# Designing a minibinder against a RelE/ParE family toxin

The target was a bacterial type II toxin-antitoxin system RelE/ParE family toxin.

Target sequence: MAEVSIRFHPLAAEEAEAARSWYFQRNASLSDAFLQELDVAVRNIAEGPERWPSFHSRFRRYLLRRFPFSVVYRSKGAVIEVLAVAHHRRKPGYWRDR

Starting binder: DKEAEAEFFEKILGMSKDEMEDFAKKVGEELKNNPKYKKYYKKLKKAIKKGDKDKMFYVFNELLPYWDDPELPKLMLKVAKQ

Modelled complex:
């Protein structure tokens, strides 16, 4: 079976932590729910990276269900690079040059 | 009020589907005549029609930035007391 490794671009990791912190300041349980959905997203992407919609041609996008964030990633062989944990209000495609 | 906001989200995290639908309908009534929230009212109404609890929660998350504005916390506290 394909072994898939996930790598976060440093700026994507910063986005995830900023979101976690922002939700935590509102409600700790809300922050936990966000992290749980993000973790599920990463696992679902790793299980079938081609399963999720193409986005701006060479990228793919996984939408969280309860939070207005997307995990934007690309596949390079067995490595999946997460380029953004993007709030839906951000400018579309801001992560393209990462 | 930070305490009210925290209590609100703690409550909705624990709601059943039926509880969420009832709550979302009440929130919708408060949002529907305010142009600032028109987009969110439309999304919430659609989620209620589909019975999609996660999408209702999603809309509440989209409203989070407005909690820094006194108008929204007052509205949500009003609904929470009903």
């Amino acid at each position: 079976m394909a072994e898939v490794s996930i790598r976060f671009h440093p700026l994507a990791a910063e986005e995830a932590e900023a979101a976690r912190s922002w939700y935590f300041q509102r409600n700790a349980s809300l922050s936990d729910a966000f992290l749980q959905e993000l973790d599920v997203a990463v696992r679902n992407i790793a299980e079938g990276p081609e399963r999720w919609p193409s986005f701006h041609s060479r990228f793919r996008r996984y939408l969280l269900r309860r939070f207005p964030f997307s995990v934007v990633y690309r596949s390079k062989g067995a490595v999946i690079e997460v380029l953004a944990v993007a709030h839906h209000r951000r400018k579309p495609g801001y992560w393209r040059d990462r | 009020d930070k305490e009210a906001e925290a209590e609100f989200f703690e409550k909705i995290l624990g709601m059943s589907k039926d509880e969420m639908e009832d709550f979302a309908k009440k929130v919708g009534e408060e949002l529907k005549n305010n142009p600032k929230y028109k987009k969110y009212y439309k999304k919430l109404k659609k989620a209620i029609k589909k019975g999609d609890k996660d999408k209702m929660f999603y809309v509440f998350n989209e409203l989070l930035p407005y909690w820094d504005d006194p108008e929204l916390p007052k509205l949500m506290l009003k609904v929470a007391k009903q």

All structures and binding outcomes described here were computed, not measured in experiments.

## Helix 1 and the surface around target Asn27

The first variant put glutamate in place of the binder's Phe9, a helix 1 residue that lay against target Asn27 and Leu30. It was predicted to engage the target far less strongly than its parent, the starting design. No reliable binding arrangement emerged, probably because a charged carboxylate was a poor substitute for an aromatic ring beside a leucine.

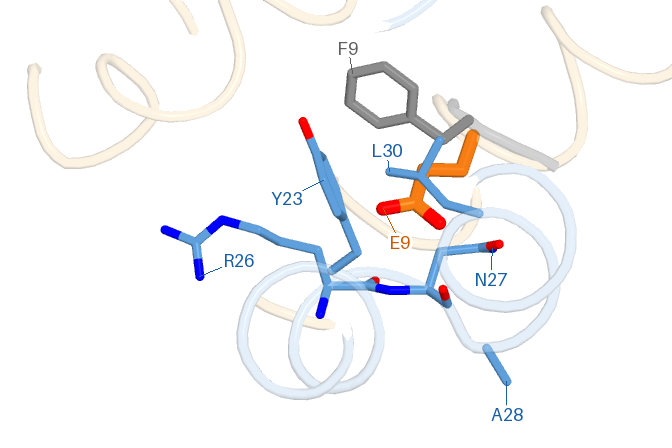
Glutamate (orange) in place of binder Phe9 (gray), overlaid on the parent's pose, with target residues including Asn27 and Leu30 in blue. Only one of the repeated predictions is pictured each time, with dashes for its possible hydrogen bonds; the text follows the consensus of the predictions, so the two can differ.

The next variant combined isoleucine in place of Leu13, which touched target Ser29 from helix 1, with tyrosine in place of Asp52, a loop residue salt-bridged to target Arg65. Checked computationally, the pair looked like a downgrade. Ile13 reached target Ser29 and Leu30, while Tyr52 found no lasting partner. Losing the charge pair may have hurt, but so may placing a β-branched residue in a helix.

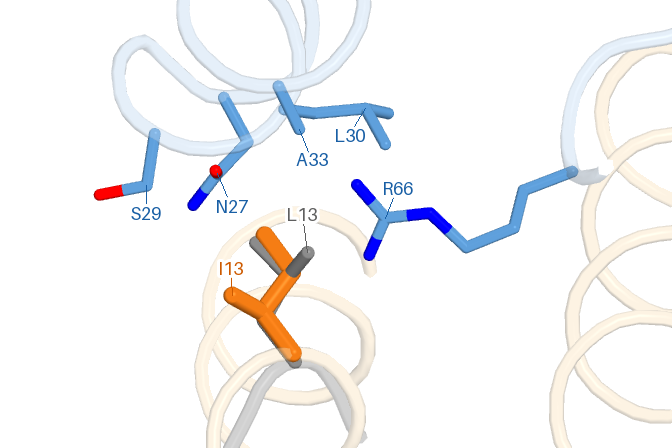
Isoleucine in place of binder Leu13, near target Ser29 and Leu30.

Aspartate in place of Glu10 shortened a helix 1 side chain that hydrogen-bonded to target Asn27 and Ser29. The prediction classed this edit as affinity-enhancing, and the variant became the parent. Asp10 kept only the bond to Asn27. The shorter, less flexible side chain may have held that bond at a lower entropic cost.

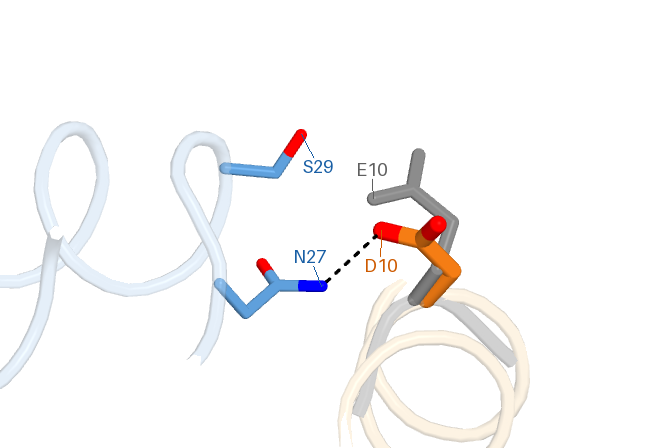
Aspartate in place of binder Glu10, with target Asn27 and Ser29.

Glutamate in place of Phe9, the ring beside target Asn27 and Leu30, was then paired with leucine in place of Phe23, a helix 2 residue without stable target contacts. This variant was predicted to bind far more weakly than the parent. It could not be placed reliably on the target, a result that Glu9 alone had already produced.

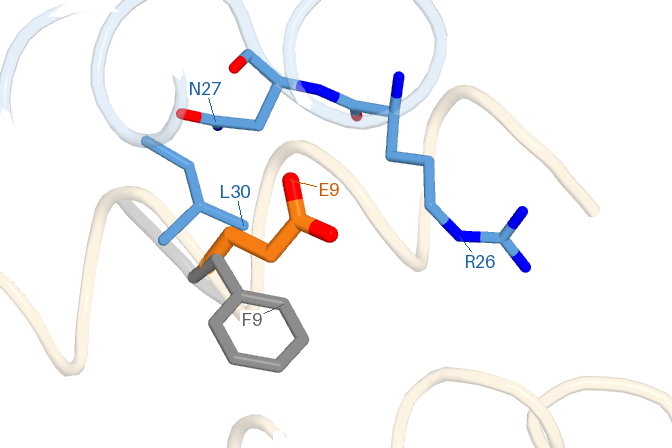
Glutamate in place of binder Phe9, overlaid on the parent's pose beside target Arg26, Asn27 and Leu30.

## Helix 4 and the target's Arg66 loop

Leucine in place of the noncontacting Phe23 next accompanied threonine in place of Asn61, which hydrogen-bonded from helix 4 to the backbone of target Arg66 and touched target Phe67. In silico this looked like an upgrade, and both edits were carried forward. Thr61 preserved the asparagine's contacts, and Leu23 still made none. Binder Phe57 gained contact with target Phe67, while binder Glu5 and Asp68 lost salt bridges to target Arg26. Better nonpolar packing around Phe67 may have outweighed those losses, although neither edit could be credited alone.

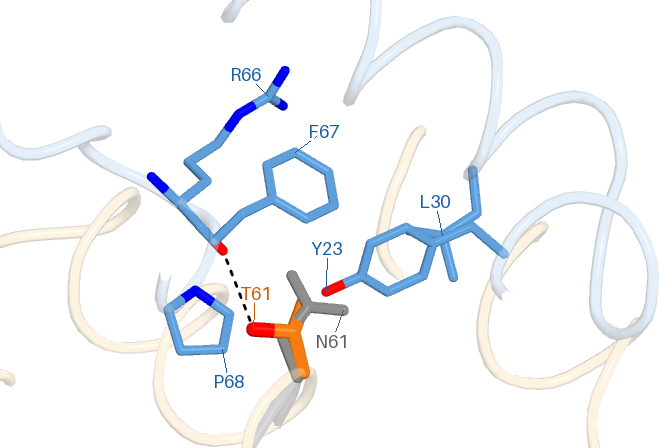
Threonine in place of binder Asn61, near target Arg66 and Phe67.

## Helix 1 against target Leu30

On this new parent, glutamate in place of Phe9 again removed the ring that met target Asn27 and Leu30. The edit was classed as strongly affinity-reducing in the prediction. No dependable complex was found, consistent with a high cost for shielding a charge from water.

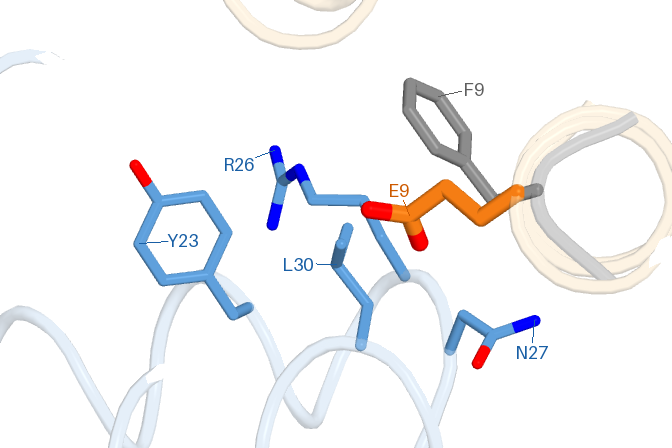
Glutamate in place of binder Phe9, overlaid on the parent's pose near target Tyr23, Arg26, Asn27 and Leu30.

Glutamine in place of Phe9 offered the same target residues a polar but uncharged side chain. The variant was predicted to engage the target less strongly than the parent did. Gln9 still touched Asn27 and Leu30, while at target Arg26, binder Glu5 regained its salt bridge and binder Leu64 lost contact. The penalty was milder than glutamate's, suggesting that losing the ring and adding a charge each carried a cost.

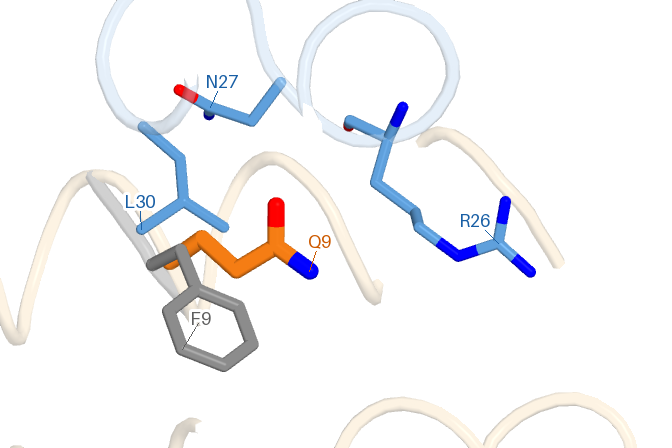
Glutamine in place of binder Phe9, with target Arg26, Asn27 and Leu30.

Another variant joined glutamate in place of Phe9, at the same patch, with leucine in place of Pro73, a helix 5 residue with no persistent target contact. Computationally, it looked like a step down. Here Glu9 did rest against target Asn27 and Leu30, but packing was lost between binder Glu5 and target Arg26, and between binder Leu64 and target Tyr23. Leu73 apparently softened the glutamate penalty without touching the target, an effect the contacts did not explain.

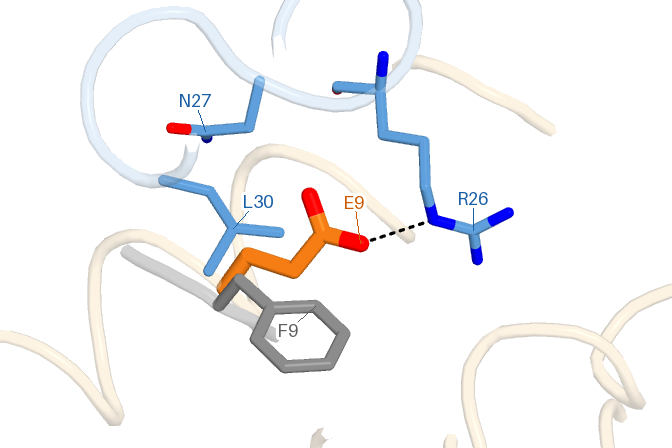
Glutamate in place of binder Phe9, beside target Arg26, Asn27 and Leu30.

Glutamate in place of Phe9 was also combined with serine in place of Asn34, a binder loop residue that, unlike the ring, had no regular target partner. The computed classification was a large loss of affinity. The complex could not be modelled with confidence, so the serine evidently did not compensate for Glu9.

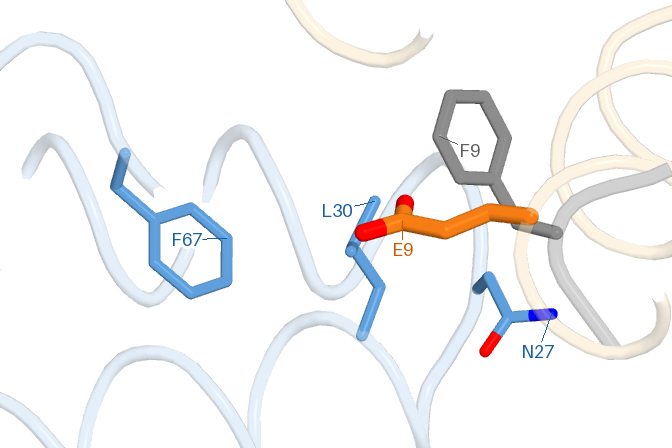
Glutamate in place of binder Phe9, overlaid on the parent's pose near target Asn27, Leu30 and Phe67.

## The surface around target Ser29, Leu30 and Phe67

Tyrosine in place of Leu44, a noncontacting helix 3 residue, came with leucine in place of Phe57, which spanned target Leu30, Arg66 and Phe67 from helix 4. The variant was expected to bind less strongly than the parent. Leu57 retained only Arg66, and Tyr44 made no stable contact. The smaller leucine probably left the hydrophobic patch underfilled, though Tyr44 could also have contributed.

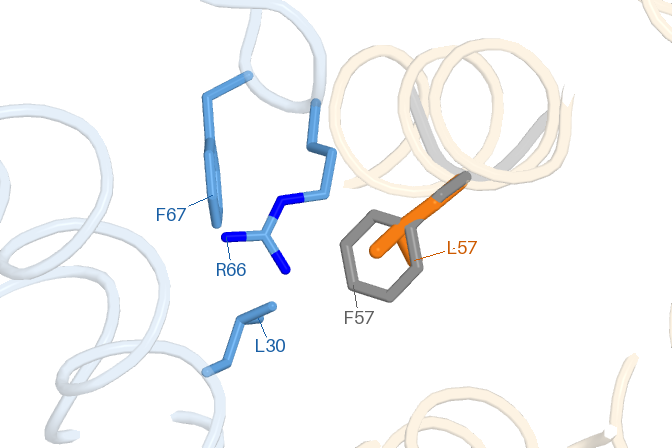
Leucine in place of binder Phe57, with target Leu30, Arg66 and Phe67.

Lysine in place of Leu13 introduced a charge where helix 1 met target Ser29. Checked in silico, it looked like a major downgrade. Lys13 still touched Ser29, and binder Glu5 regained its salt bridge to target Arg26, but binder Leu64 and Pro65 lost contact with target Arg26 and Trp22, respectively. A positive charge may have fitted poorly near this partly nonpolar, arginine-rich surface.

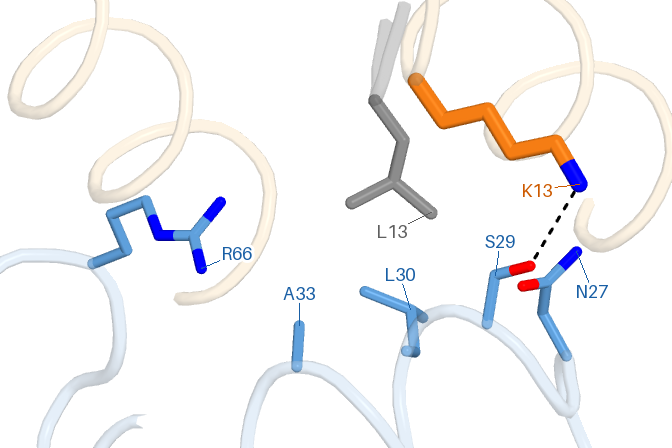
Lysine in place of binder Leu13, near target Ser29, Leu30 and Arg66.

Asparagine in place of Phe9, beside target Asn27 and Leu30, was tested with glutamate in place of Tyr40, which hydrogen-bonded from helix 3 to target Arg89. The prediction classed the pair as sharply affinity-reducing. Asn9 reached only Asn27, and Glu40 formed no lasting contact despite its complementary charge. Binder Ala6 also lost its hydrogen bond to target Asn27, and binder Leu64 its contact with target Arg26. Uncovering Leu30 was a plausible cause, but the edits were not separated.

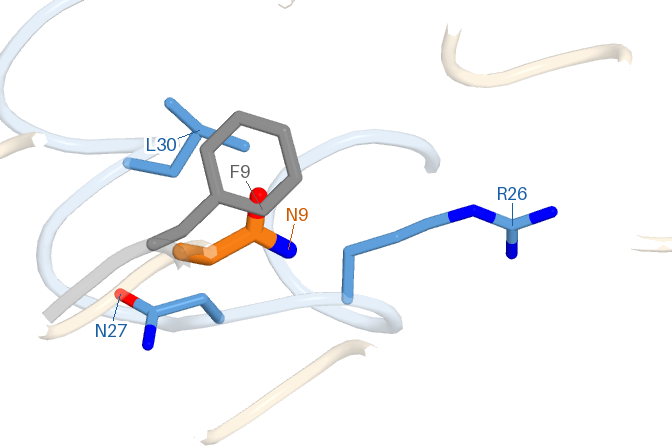
Asparagine in place of binder Phe9, with target Arg26, Asn27 and Leu30.

## Helix 5 and the binding face of helix 4

Phenylalanine in place of Leu72 enlarged a helix 5 residue that had no stable contact with the target. The variant was predicted to engage the target more strongly than the parent did, and replaced it. Phe72 also stayed off the target, yet binder Glu5 and Asp68 recovered their salt bridges to target Arg26. Meanwhile, binder Phe9 lost contact with target Asn27, and binder Tyr66 lost a hydrogen bond to target Arg89. The benefit was probably indirect, perhaps through altered packing among the binder's helices.

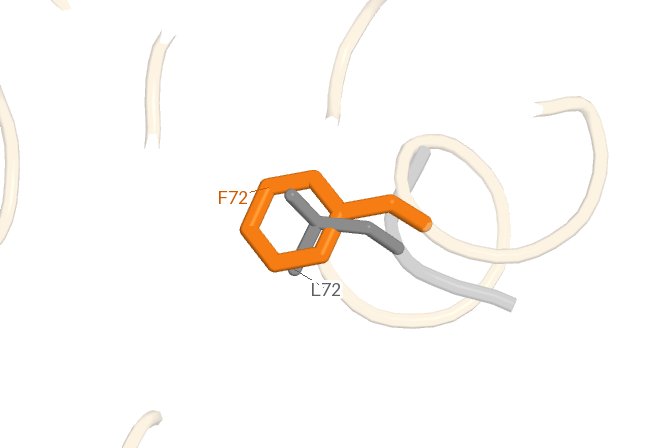
Phenylalanine in place of binder Leu72, with no target residue near enough to show.

Tyrosine in place of Phe57 added a hydroxyl to the ring lying against target Leu30, Arg66 and Phe67. By computation, this looked like a downgrade. Tyr57 kept Leu30 and Arg66 but lost Phe67, although binder Leu64 now reached target Leu30. Leu57 had also lost Phe67, suggesting that this contact depended on phenylalanine's particular size and nonpolar character.

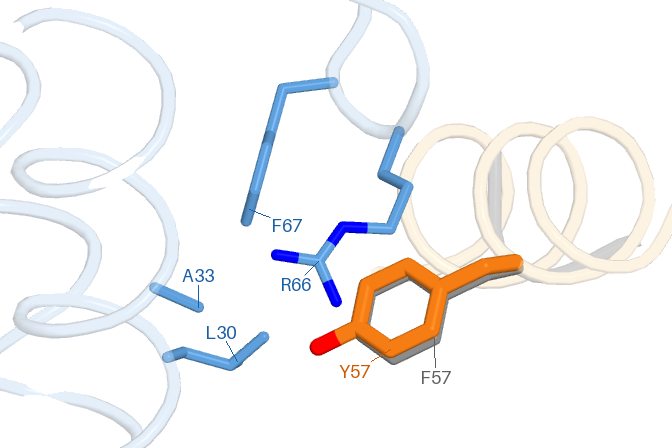
Tyrosine in place of binder Phe57, near target Leu30, Ala33, Arg66 and Phe67.

Glutamate in place of Leu64 changed a helix 4 residue nestled against target Trp22, Tyr23 and Arg26. The edit was predicted to be strongly affinity-reducing. Glu64 touched only Trp22 and formed no salt bridge with Arg26. The aromatic rings and the arginine's aliphatic stem likely required a hydrophobic partner here.

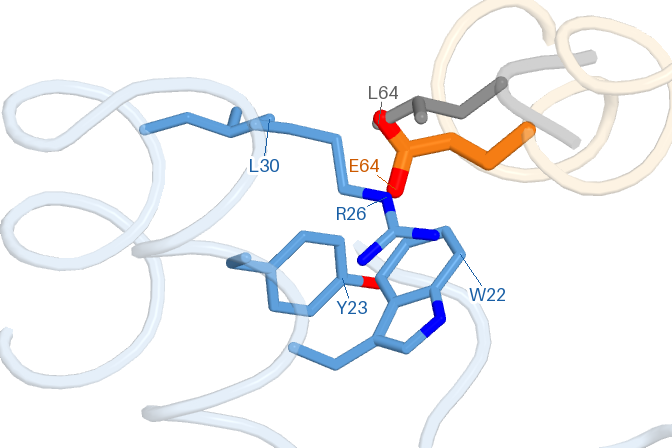
Glutamate in place of binder Leu64, with target Trp22, Tyr23, Arg26 and Leu30.

## The binder's N-terminal region and the contact at target Arg65

Isoleucine in place of Ala6 added bulk at a helix 1 position whose backbone hydrogen-bonded to target Asn27. The variant was predicted to bind about as strongly as the parent and was not kept. The bond persisted, as suited a main-chain interaction, and the larger side chain gained no contact.

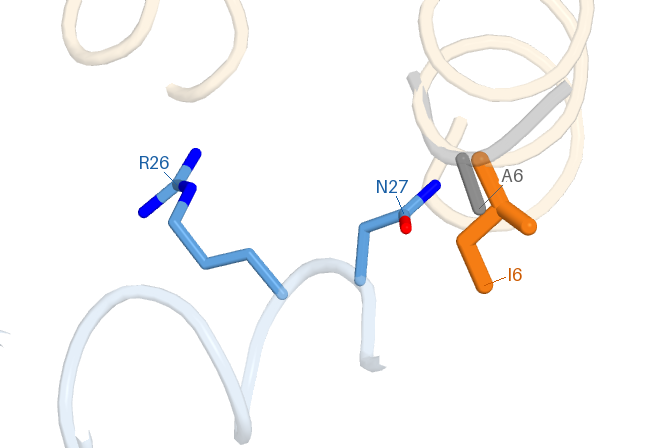
Isoleucine in place of binder Ala6, beside target Arg26 and Asn27.

Methionine in place of Asp1 altered the binder's N-terminus, which lay clear of the target. In silico, the edit appeared to make little difference, and the parent stood. Met1 was presumably also too distant to matter.

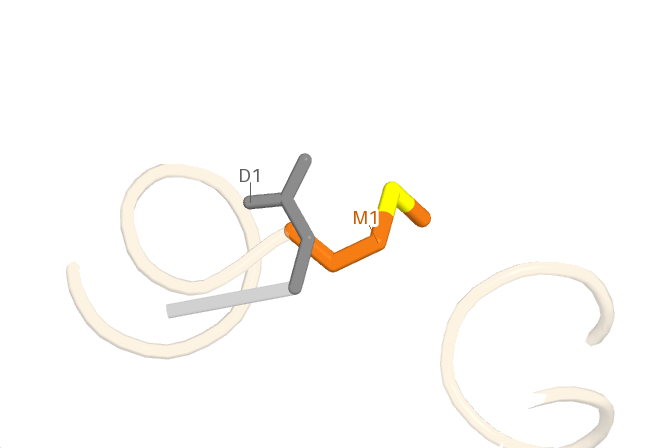
Methionine in place of binder Asp1, with no target residue close enough to appear.

Serine in place of Asp54 changed a helix 4 residue that touched target Arg65 and Arg66 and formed a salt bridge with Arg65. The prediction classed the edit as roughly affinity-neutral, and it was not carried forward. Ser54 merely rested against Arg65. The lost salt bridge may have been worth little, as is common when water competes for the charges.

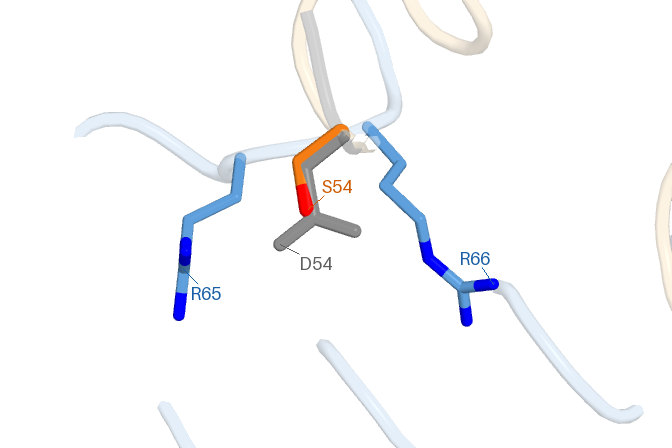
Serine in place of binder Asp54, with target Arg65 and Arg66.

## The interface as a whole

The best design carried aspartate in place of Glu10, leucine in place of Phe23, threonine in place of Asn61 and phenylalanine in place of Leu72. Its interface was modelled with confidence, and it was predicted to bind far better than the starting design.

Final binder: DKEAEAEFFDKILGMSKDEMEDLAKKVGEELKNNPKYKKYYKKLKKAIKKGDKDKMFYVFTELLPYWDDPEFPKLMLKVAKQ

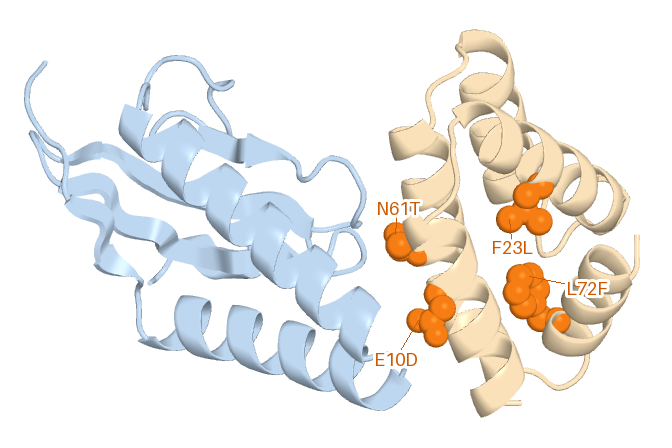
The final complex, with the target pale blue, the binder pale orange and side chains that differ from the start as orange spheres.

The predictions favored a binder anchored by nonpolar side chains: Phe9 against target Leu30, Phe57 across target Leu30, Arg66 and Phe67, Leu64 against target Trp22, Tyr23 and Arg26, and Leu13 beside target Ser29. Around these, they favored binder Asp10 hydrogen-bonding to target Asn27 and, jointly with Leu23, binder Thr61 against the target's Arg66 loop. Binder Phe72 was favored without a direct contact, and came with salt bridges from binder Glu5 and Asp68 to target Arg26.

Binder positions 1, 6 and 54 tolerated the edits tried. The predictions disfavored polar residues at position 9, tyrosine and probably leucine at 57, and above all the charges introduced at hydrophobic contacts: glutamate at 9 or 64 and lysine at 13.